Fitting a nanobody to a strand edge on holo-[acyl-carrier-protein] synthase

An exposed strand offers backbone hydrogen bonds, but a partner can claim them only if its side chains also suit the surroundings. At this site on holo-[acyl-carrier-protein] synthase from Betaproteobacteria, those surroundings include helices and a mixture of nonpolar, acidic and basic groups. Every structure and outcome described here is a computed view of the interface, not a laboratory measurement.

The target sequence is: MIFGIGTDAIEIARIEAAVTRHGERFIARILGPRERAVHARRAAQSRTRGTMYLATRFAGKEAIAKAIGLGMNAPMHWHAAEIVNTDSGKPEVVADSGLGAFLAERGLRLHVSVSDSETLALAYAVAEAV

The starting nanobody is: QVQLVESGGGLVQAGGSLRLSCAASGSISNVINMGWYRQAPGKQRELVAAISSGGNTNYADSVKGRFTISRDNAKNTVYLQMNSLKPGDTAVYYCNLVKKVGNVLLAYWGQGTQVTVSS

Backbone model:
């Protein structure tokens, strides 16, 4: 059964402006340590690839927050959920202990999909009651 | 519940070596990966090295060729051999473990061990 769904869209230019204004502090606010490793590799390829990665994770975490009904309120926060690609290449959510307990108590599985265009990052999240 | 206990940190001169250990205990079935992250004062926590349950390794560029991650599955312990240490390697080193619990991937962190490399 579907517990909730969430979507978010963010202008890549808005993310670019935040990175220009705040630098590493903004990146570190949004991305957890696993995600920062990937971001560093993408940014080394080009600034645009780094910004697009950051934008998709920003949108993805907003979408997750909506799907679980918490918004960015504890136990949900920017580092509580890391969106990482596993060996299959599909994005998966790695939760910290607080969010993990919330999901387990409610029997929830998270699904996330992210996409981007020249100007927008898009994300969808589904909280599935299993 | 997972407990991670780091050991092996300390003070060492530049060019020296240290070996970190992280023993996992408690509910340790379905581990996906284990690894080491570090955080220097005023810096962000960064990946150092990780090893998957299948034995695949990943290293930060800054430590490739100097650090080696390995795992003892029987002891549920991961090691980080750190050679040719530099003052820039000074940080608190944190063990990390990701496992599947039911339908969720969960991350666990140790309390950290200090590594100080004197020039």
């Amino acid at each position: 059964m579907i517990f909730g769904i969430g979507t978010d869209a963010i202008e890549i230019a808005r993310i670019e402006a935040a990175v220009t204004r705040h630098g590493e502090r903004f990146i570190a606010r949004i991305l957890g340590p696993r995600e920062r490793a990937v971001h560093a590799r993408r940014a080394a390829q080009s600034r645009t690839r780094g910004t697009m990665y950051l934008a998709t994770r920003f949108a993805g975490k907003e979408a997750i927050a909506k799907a679980i009904g918490l918004g960015m309120n504890a136990p949900m926060h920017w580092h509580a959920a890391e969106i990482v690609n596993t060996d299959s290449g599909k994005p998966e959510v790695v939760a910290d202990s607080g969010l993990g307990a919330f999901l387990a108590e409610r029997g929830l599985r998270l699904h996330v999909s992210v996409s981007d265009s020249e100007t927008l990052a898009l994300a969808y999240a589904v909280a599935e009651a299993v | 519940q997972v407990q991670l206990v780091e050991s092996g940190g300390g003070l060492v001169q530049a060019g020296g070596s240290l070996r970190l250990s992280c023993a996992a205990s408690g509910s340790i079935s379905n581990v996906i990966n284990m690894g080491w992250y570090r955080q220097a004062p005023g810096k962000q926590r960064e990946l150092v090295a990780a090893i998957s349950s299948g034995g695949n390794t990943n290293y930060a560029d800054s430590v490739k060729g100097r650090f080696t991650i390995s795992r003892d599955n029987a002891k549920n312990t991961v090691y980080l051999q750190m050679n040719s240490l530099k003052p820039g390697d000074t940080a608190v080193y944190y063990c990390n473990l990701v496992k599947k619990v039911g339908n969720v991937l969960l991350a666990y962190w140790g309390q950290g061990t200090q590594v100080t490399v004197s020039s």

Numbering is sequential along each chain, with no antibody scheme. The binder's CDR3 loop pairs with the backbone of target Ala95, while its framework residues Tyr37 and Trp109 rest on target Pro33. Each mutant is made from, and compared with, the best design so far, called the template.

The edit p.Leu106Tyr replaces a CDR3 leucine that lies against Gly100 in a target helix. The mutant is predicted to bind far less well than the template, which is kept. No reliable bound arrangement emerges, perhaps because the close approach to a glycine leaves too little room for a phenol ring.

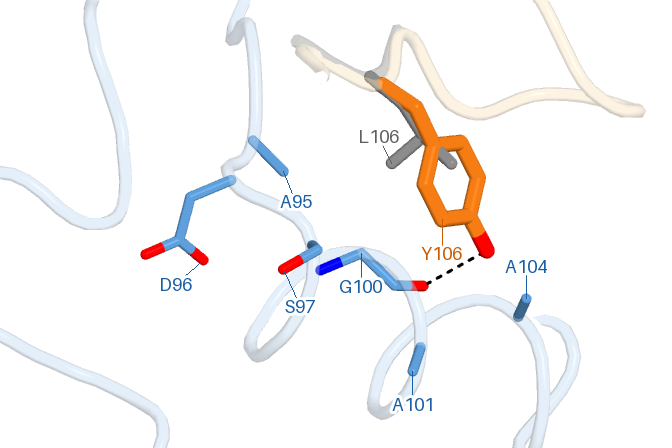
The edit p.Leu106Tyr near target Ala95, Gly100 and Ala104, with the old side chain gray, the new one orange and target residues blue. These views use one predicted model apiece and draw its polar contacts as dashes; the text goes by what most predictions agree on, which may be fewer bonds.

In p.Asn96Glu, an acid replaces a CDR3 amide that hydrogen-bonds to target Arg34. This is likely a setback, and the asparagine stays. The glutamate forms a salt bridge with Arg34 but also approaches target Glu82, whose repulsion may outweigh the gain.

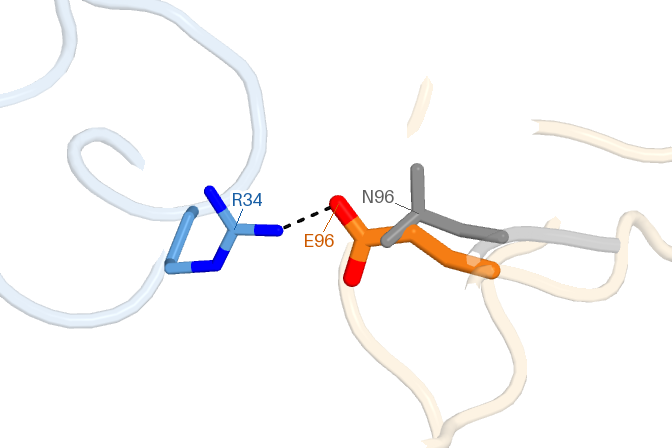
The edit p.Asn96Glu beside target Arg34.

The next mutant combines p.Asn33Leu, p.Lys100Phe and p.Leu106Gln. Of the old residues, only Leu106 has a steady partner, target Gly100. Introducing these edits sharply lowers predicted affinity, and none is kept. The binder cannot be placed with confidence; a polar group at its position 106 is a plausible cause, though not an isolated one.

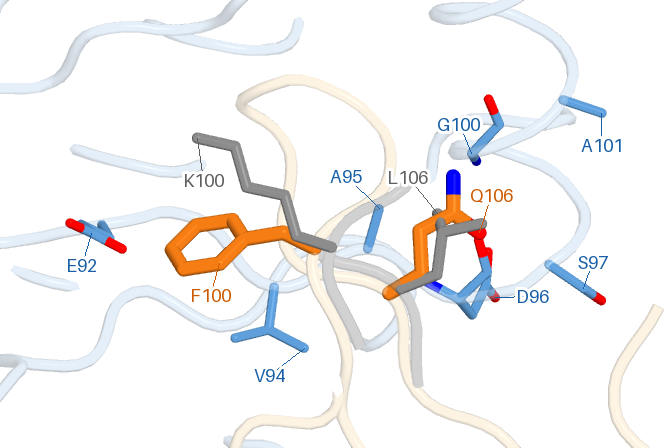
The edits p.Leu106Gln and p.Lys100Phe, laid onto the template's pose near target Glu92, Val94 and Gly100.

The edit p.Asn33Glu alters a CDR1 residue with no lasting target contact. This mutant is modelled to bind far better and becomes the template. Glu33 only grazes target Arg34, so direct contact does not explain the gain. Longer-range attraction to the arginine may contribute.

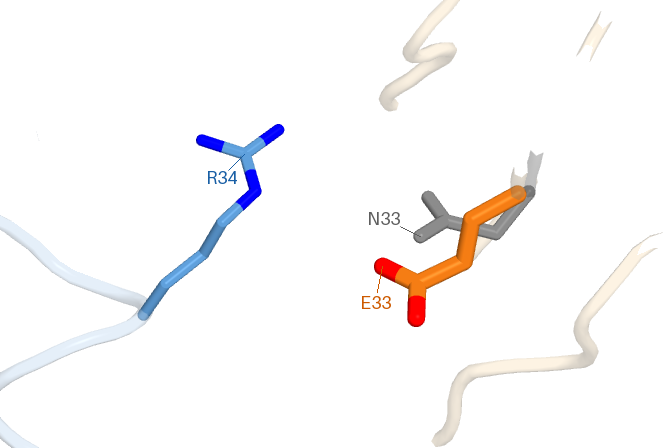
The edit p.Asn33Glu with target Arg34.

Next come p.Glu33Gly, p.Asn103Ser and p.Ala107Val, at residues that respectively graze target Arg34, lean on target Arg109 and pair with the backbone of target Ala95. The binder carrying them is predicted to fall far short of the template and is set aside. It finds no dependable placement. Losing the acid or crowding the paired backbone with a branched side chain could each be responsible.

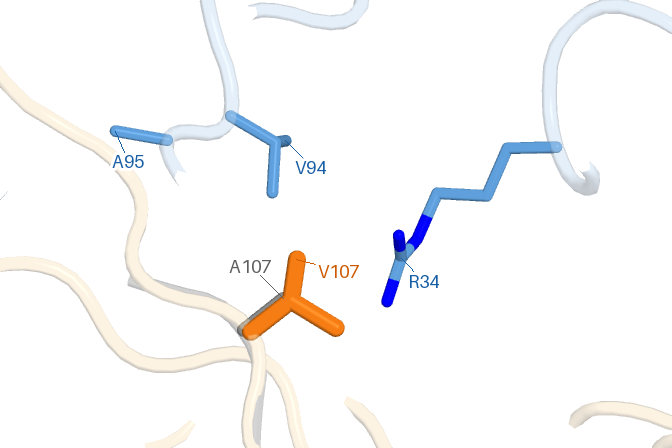
The edit p.Ala107Val, laid onto the template's pose near target Arg34, Val94 and Ala95.

The edits p.Asn103Phe and p.Leu105Ile both fall in CDR3. Asn103 touches target Arg109, while Leu105 lies over target Glu92 and Val94 and shares a backbone hydrogen bond with Ala95. The pair is likely an improvement and enters the template. Ile105 preserves the leucine's contacts, and Phe103 reaches target Val130 as well as Arg109. An aromatic face suits both neighbors, although this mutant cannot apportion the credit.

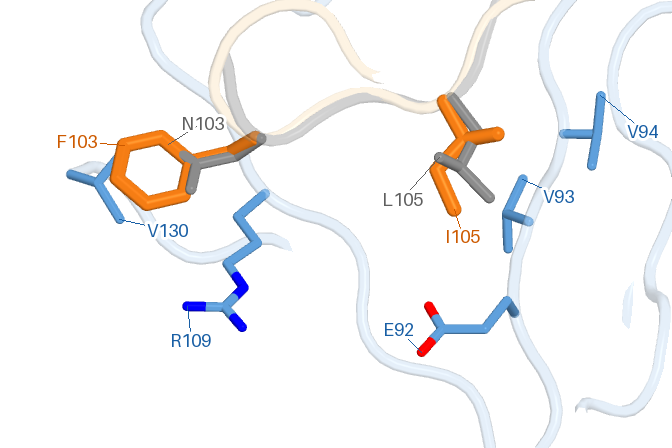
The edits p.Leu105Ile and p.Asn103Phe with target Glu92, Val94, Arg109 and Val130.

With p.Ile105Phe and p.Ala107Leu, both residues that bond to the backbone of target Ala95 grow larger. Introducing them greatly lowers computed affinity, so the template stands. The backbone bonds survive, and Leu107 presses on target Val94, Ala95 and Asp96, but binder Leu106 loses its contact with Ala95. The extra bulk may unseat the loop.

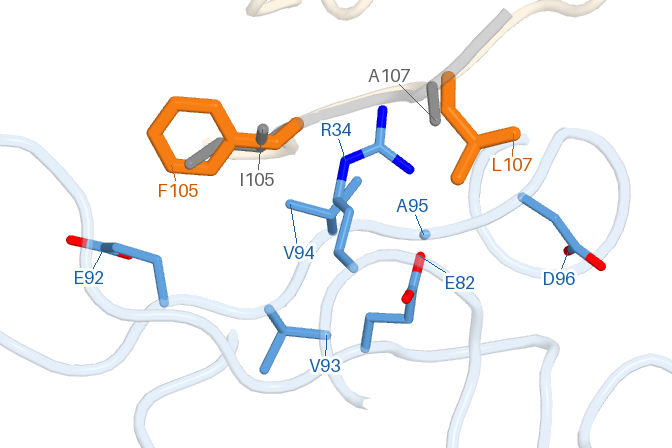
The edits p.Ile105Phe and p.Ala107Leu along target Glu92 to Asp96.

Another mutant joins p.Glu33Leu to p.Asn96Arg. In this template Glu33 has no steady partner, while Asn96 still bonds to target Arg34. The mutant is expected to bind much worse and is dropped. No trustworthy complex results. Removing an acid and adding a base near Arg34 could both be electrostatically costly.

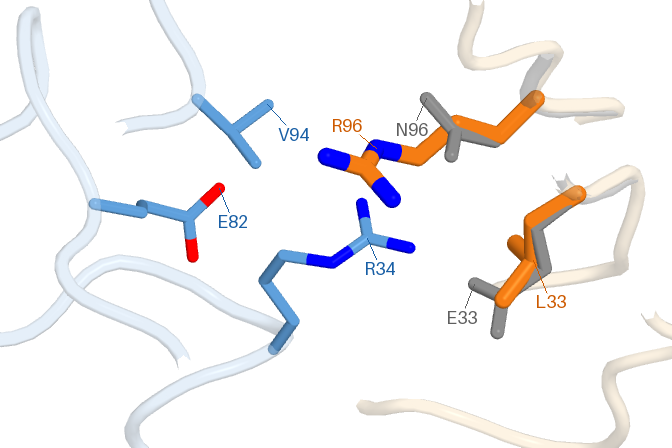
The edits p.Asn96Arg and p.Glu33Leu, laid onto the template's pose near target Arg34, Glu82 and Val94.

The edits p.Glu33Gln, p.Phe103His and p.Val104Thr change that same acid, the ring against target Arg109 and Val130, and a valine against target Leu103. Their carrier is predicted to trail the template by a wide margin and is not retained. Its position on the target is uncertain. The shapes change only modestly, which suggests that charge or nonpolar character matters at one or more of these sites.

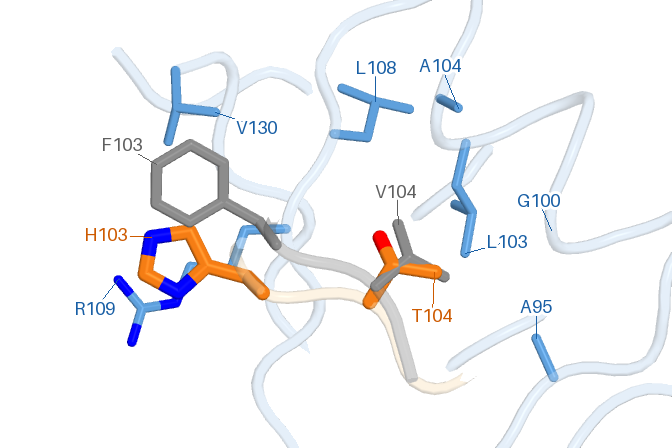
The edits p.Val104Thr and p.Phe103His, laid onto the template's pose near target Leu103, Arg109 and Val130.

On its own, p.Phe103Gly removes the side chain that meets target Arg109 and Val130. It is likely a step backward, and Phe103 stays. Glycine merely brushes Arg109, supporting the inference that the ring supplies useful packing.

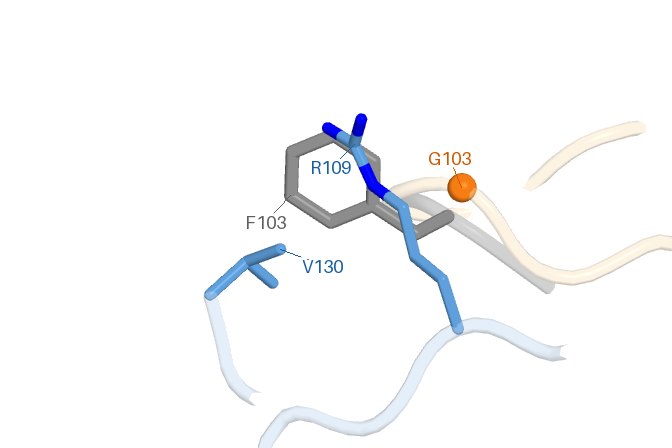
The edit p.Phe103Gly with target Arg109 and Val130.

The edit p.Asn96Tyr exchanges the amide bonded to target Arg34 for a phenol. Introducing it lowers predicted affinity steeply, leaving the template unchanged. The hydrogen bond gives way to a glancing contact, and binder Leu47 parts from target Ala37. The ring may be large enough to shift the framework.

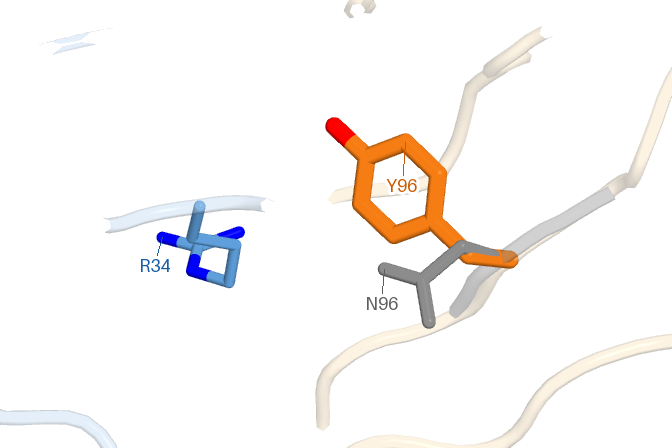
The edit p.Asn96Tyr beside target Arg34.

The following mutant carries p.Ile28Leu, p.Leu106Ile and p.Ala107Ser. Ile28 in CDR1 has no regular partner, Leu106 touches target Ala95 and Gly100, and Ala107 bonds to the Ala95 backbone. The mutant is modelled to bind better, and all three edits are carried forward. Leu28 remains unengaged and Ile106 sits on Gly100. Ser107 keeps the Ala95 bond, adding a hydrogen bond to target Arg34 and a backbone bond to target Ser97. Binder Val104 and Tyr108 gain target Ala104 and Ser97 respectively, while binder Leu47 and Ile105 lose target Ala37 and Glu92. The small hydroxyl offers an attractive explanation, but it is not tested alone.

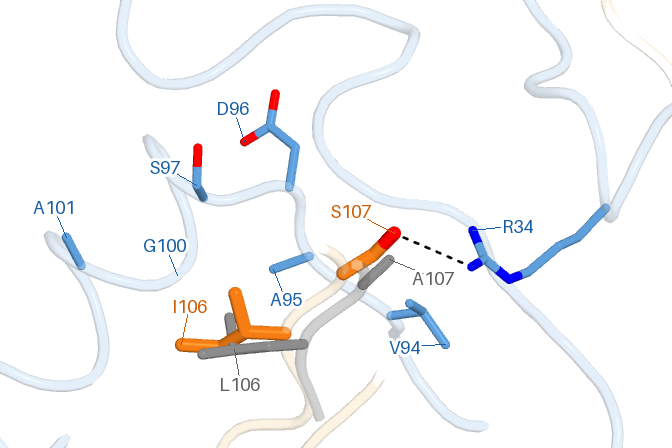
The edits p.Ala107Ser and p.Leu106Ile with target Arg34, Ala95, Ser97 and Gly100.

The edits p.Val98Tyr, p.Ile106Gln and p.Ser107Glu replace a CDR3 valine that skims target Arg34, the isoleucine on target Gly100 and the serine bonded to target Arg34, Ala95 and Ser97. Together they are likely a setback and are not adopted. Tyr98 lies against target Arg34 and Val94, and contacts elsewhere are both gained and lost, but Gln106 makes only faint contact. Glu107 loses the Ser97 bond and forms a salt bridge with Arg34 close to target Glu82. As at binder position 96, the neighboring acid may offset the attraction.

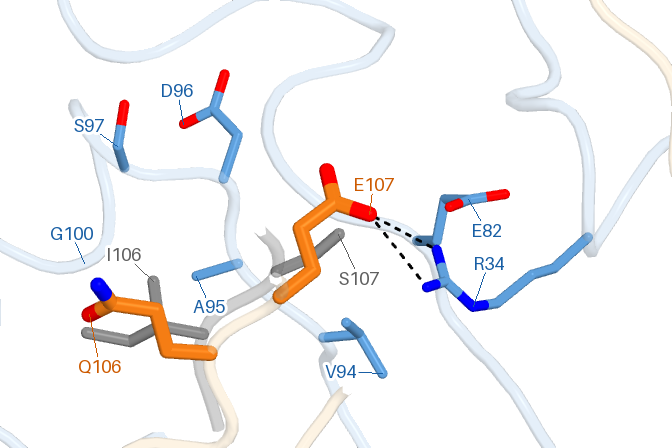
The edits p.Ser107Glu and p.Ile106Gln with target Arg34, Glu82, Ser97 and Gly100.

The pair p.Phe103Trp and p.Ile105Gly enlarges the ring on target Arg109 and Val130 and deletes the side chain on target Val94. Introducing both reduces expected affinity severely, and neither is kept. Trp103 retains the ring's partners, but Gly105 holds only its backbone bond. Binder Val98 now meets Val94, while binder Arg45 and Val104 lose target Pro33 and Ala104. Lost packing and added flexibility at the glycine seem the likelier cause.

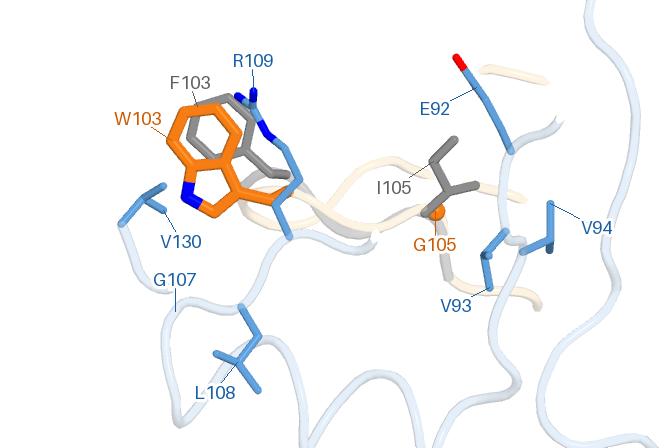
The edits p.Ile105Gly and p.Phe103Trp with target Val94, Arg109 and Val130.

The edit p.Ile106Val trims one carbon from the residue on target Gly100. The resulting binder is predicted to roughly match the template, which remains in place. Valine still covers Gly100, although binder Val104 slips off target Ala104. A compact aliphatic group appears sufficient here.

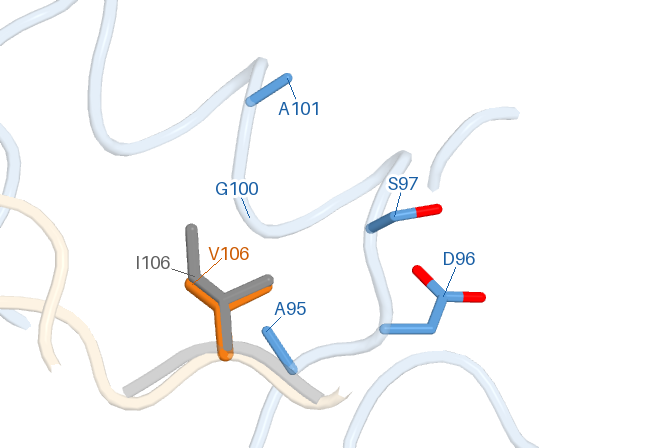
The edit p.Ile106Val with target Ala95, Ser97 and Gly100.

The edits p.Val104Gly and p.Ile105Val shrink the residue on target Leu103 and Ala104 and its neighbor on target Val94. They are likely a major setback and are discarded. Val105 keeps the isoleucine's contacts and adds target Glu92, whereas Gly104 has no stable contact. Lost packing against the target helix is therefore the more probable cost.

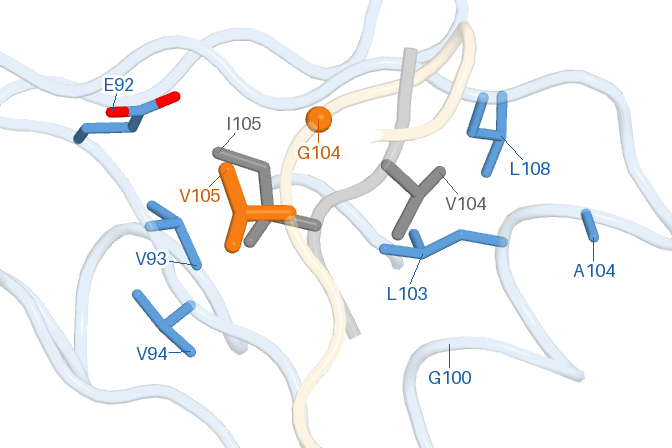
The edits p.Ile105Val and p.Val104Gly with target Glu92, Val94, Leu103 and Ala104.

The best design overall carries p.Ile28Leu, p.Asn33Glu, p.Asn103Phe, p.Leu105Ile, p.Leu106Ile and p.Ala107Ser. Its interface is modelled with confidence, and it is predicted to bind far better than the starting nanobody.

Its sequence is: QVQLVESGGGLVQAGGSLRLSCAASGSLSNVIEMGWYRQAPGKQRELVAAISSGGNTNYADSVKGRFTISRDNAKNTVYLQMNSLKPGDTAVYYCNLVKKVGFVIISYWGQGTQVTVSS

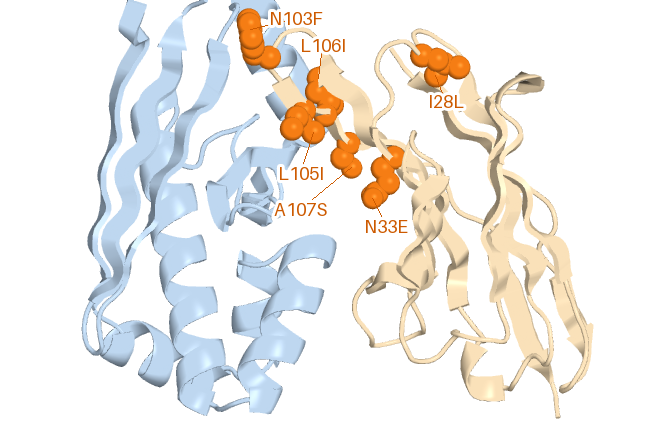
The whole final complex, with the target pale blue, the binder pale orange and side chains that differ from the start as orange spheres.

For this target, the predictions favor a CDR3 whose positions 105 and 107 pair with the backbone of target Ala95, supported by closely fitted nonpolar side chains. These are phenylalanine at 103 against target Arg109 and Val130, valine at 104 against target Leu103 and Ala104, an aliphatic residue at 105 over target Val94, and isoleucine or valine at 106 on target Gly100. Around target Arg34, they favor small, neutral hydrogen-bonding residues, binder Asn96 and Ser107, with glutamate at the more peripheral position 33.

The predictions disfavor tyrosine at binder positions 96 and 106, glycine at 103, and glutamate at 96, where it approaches target Glu82. With less certainty, because the edits come in combination, they also argue against glycine at 104 or 105, polar replacements at 103, 104 or 106, bulk or an acid at 107, and arginine at 96.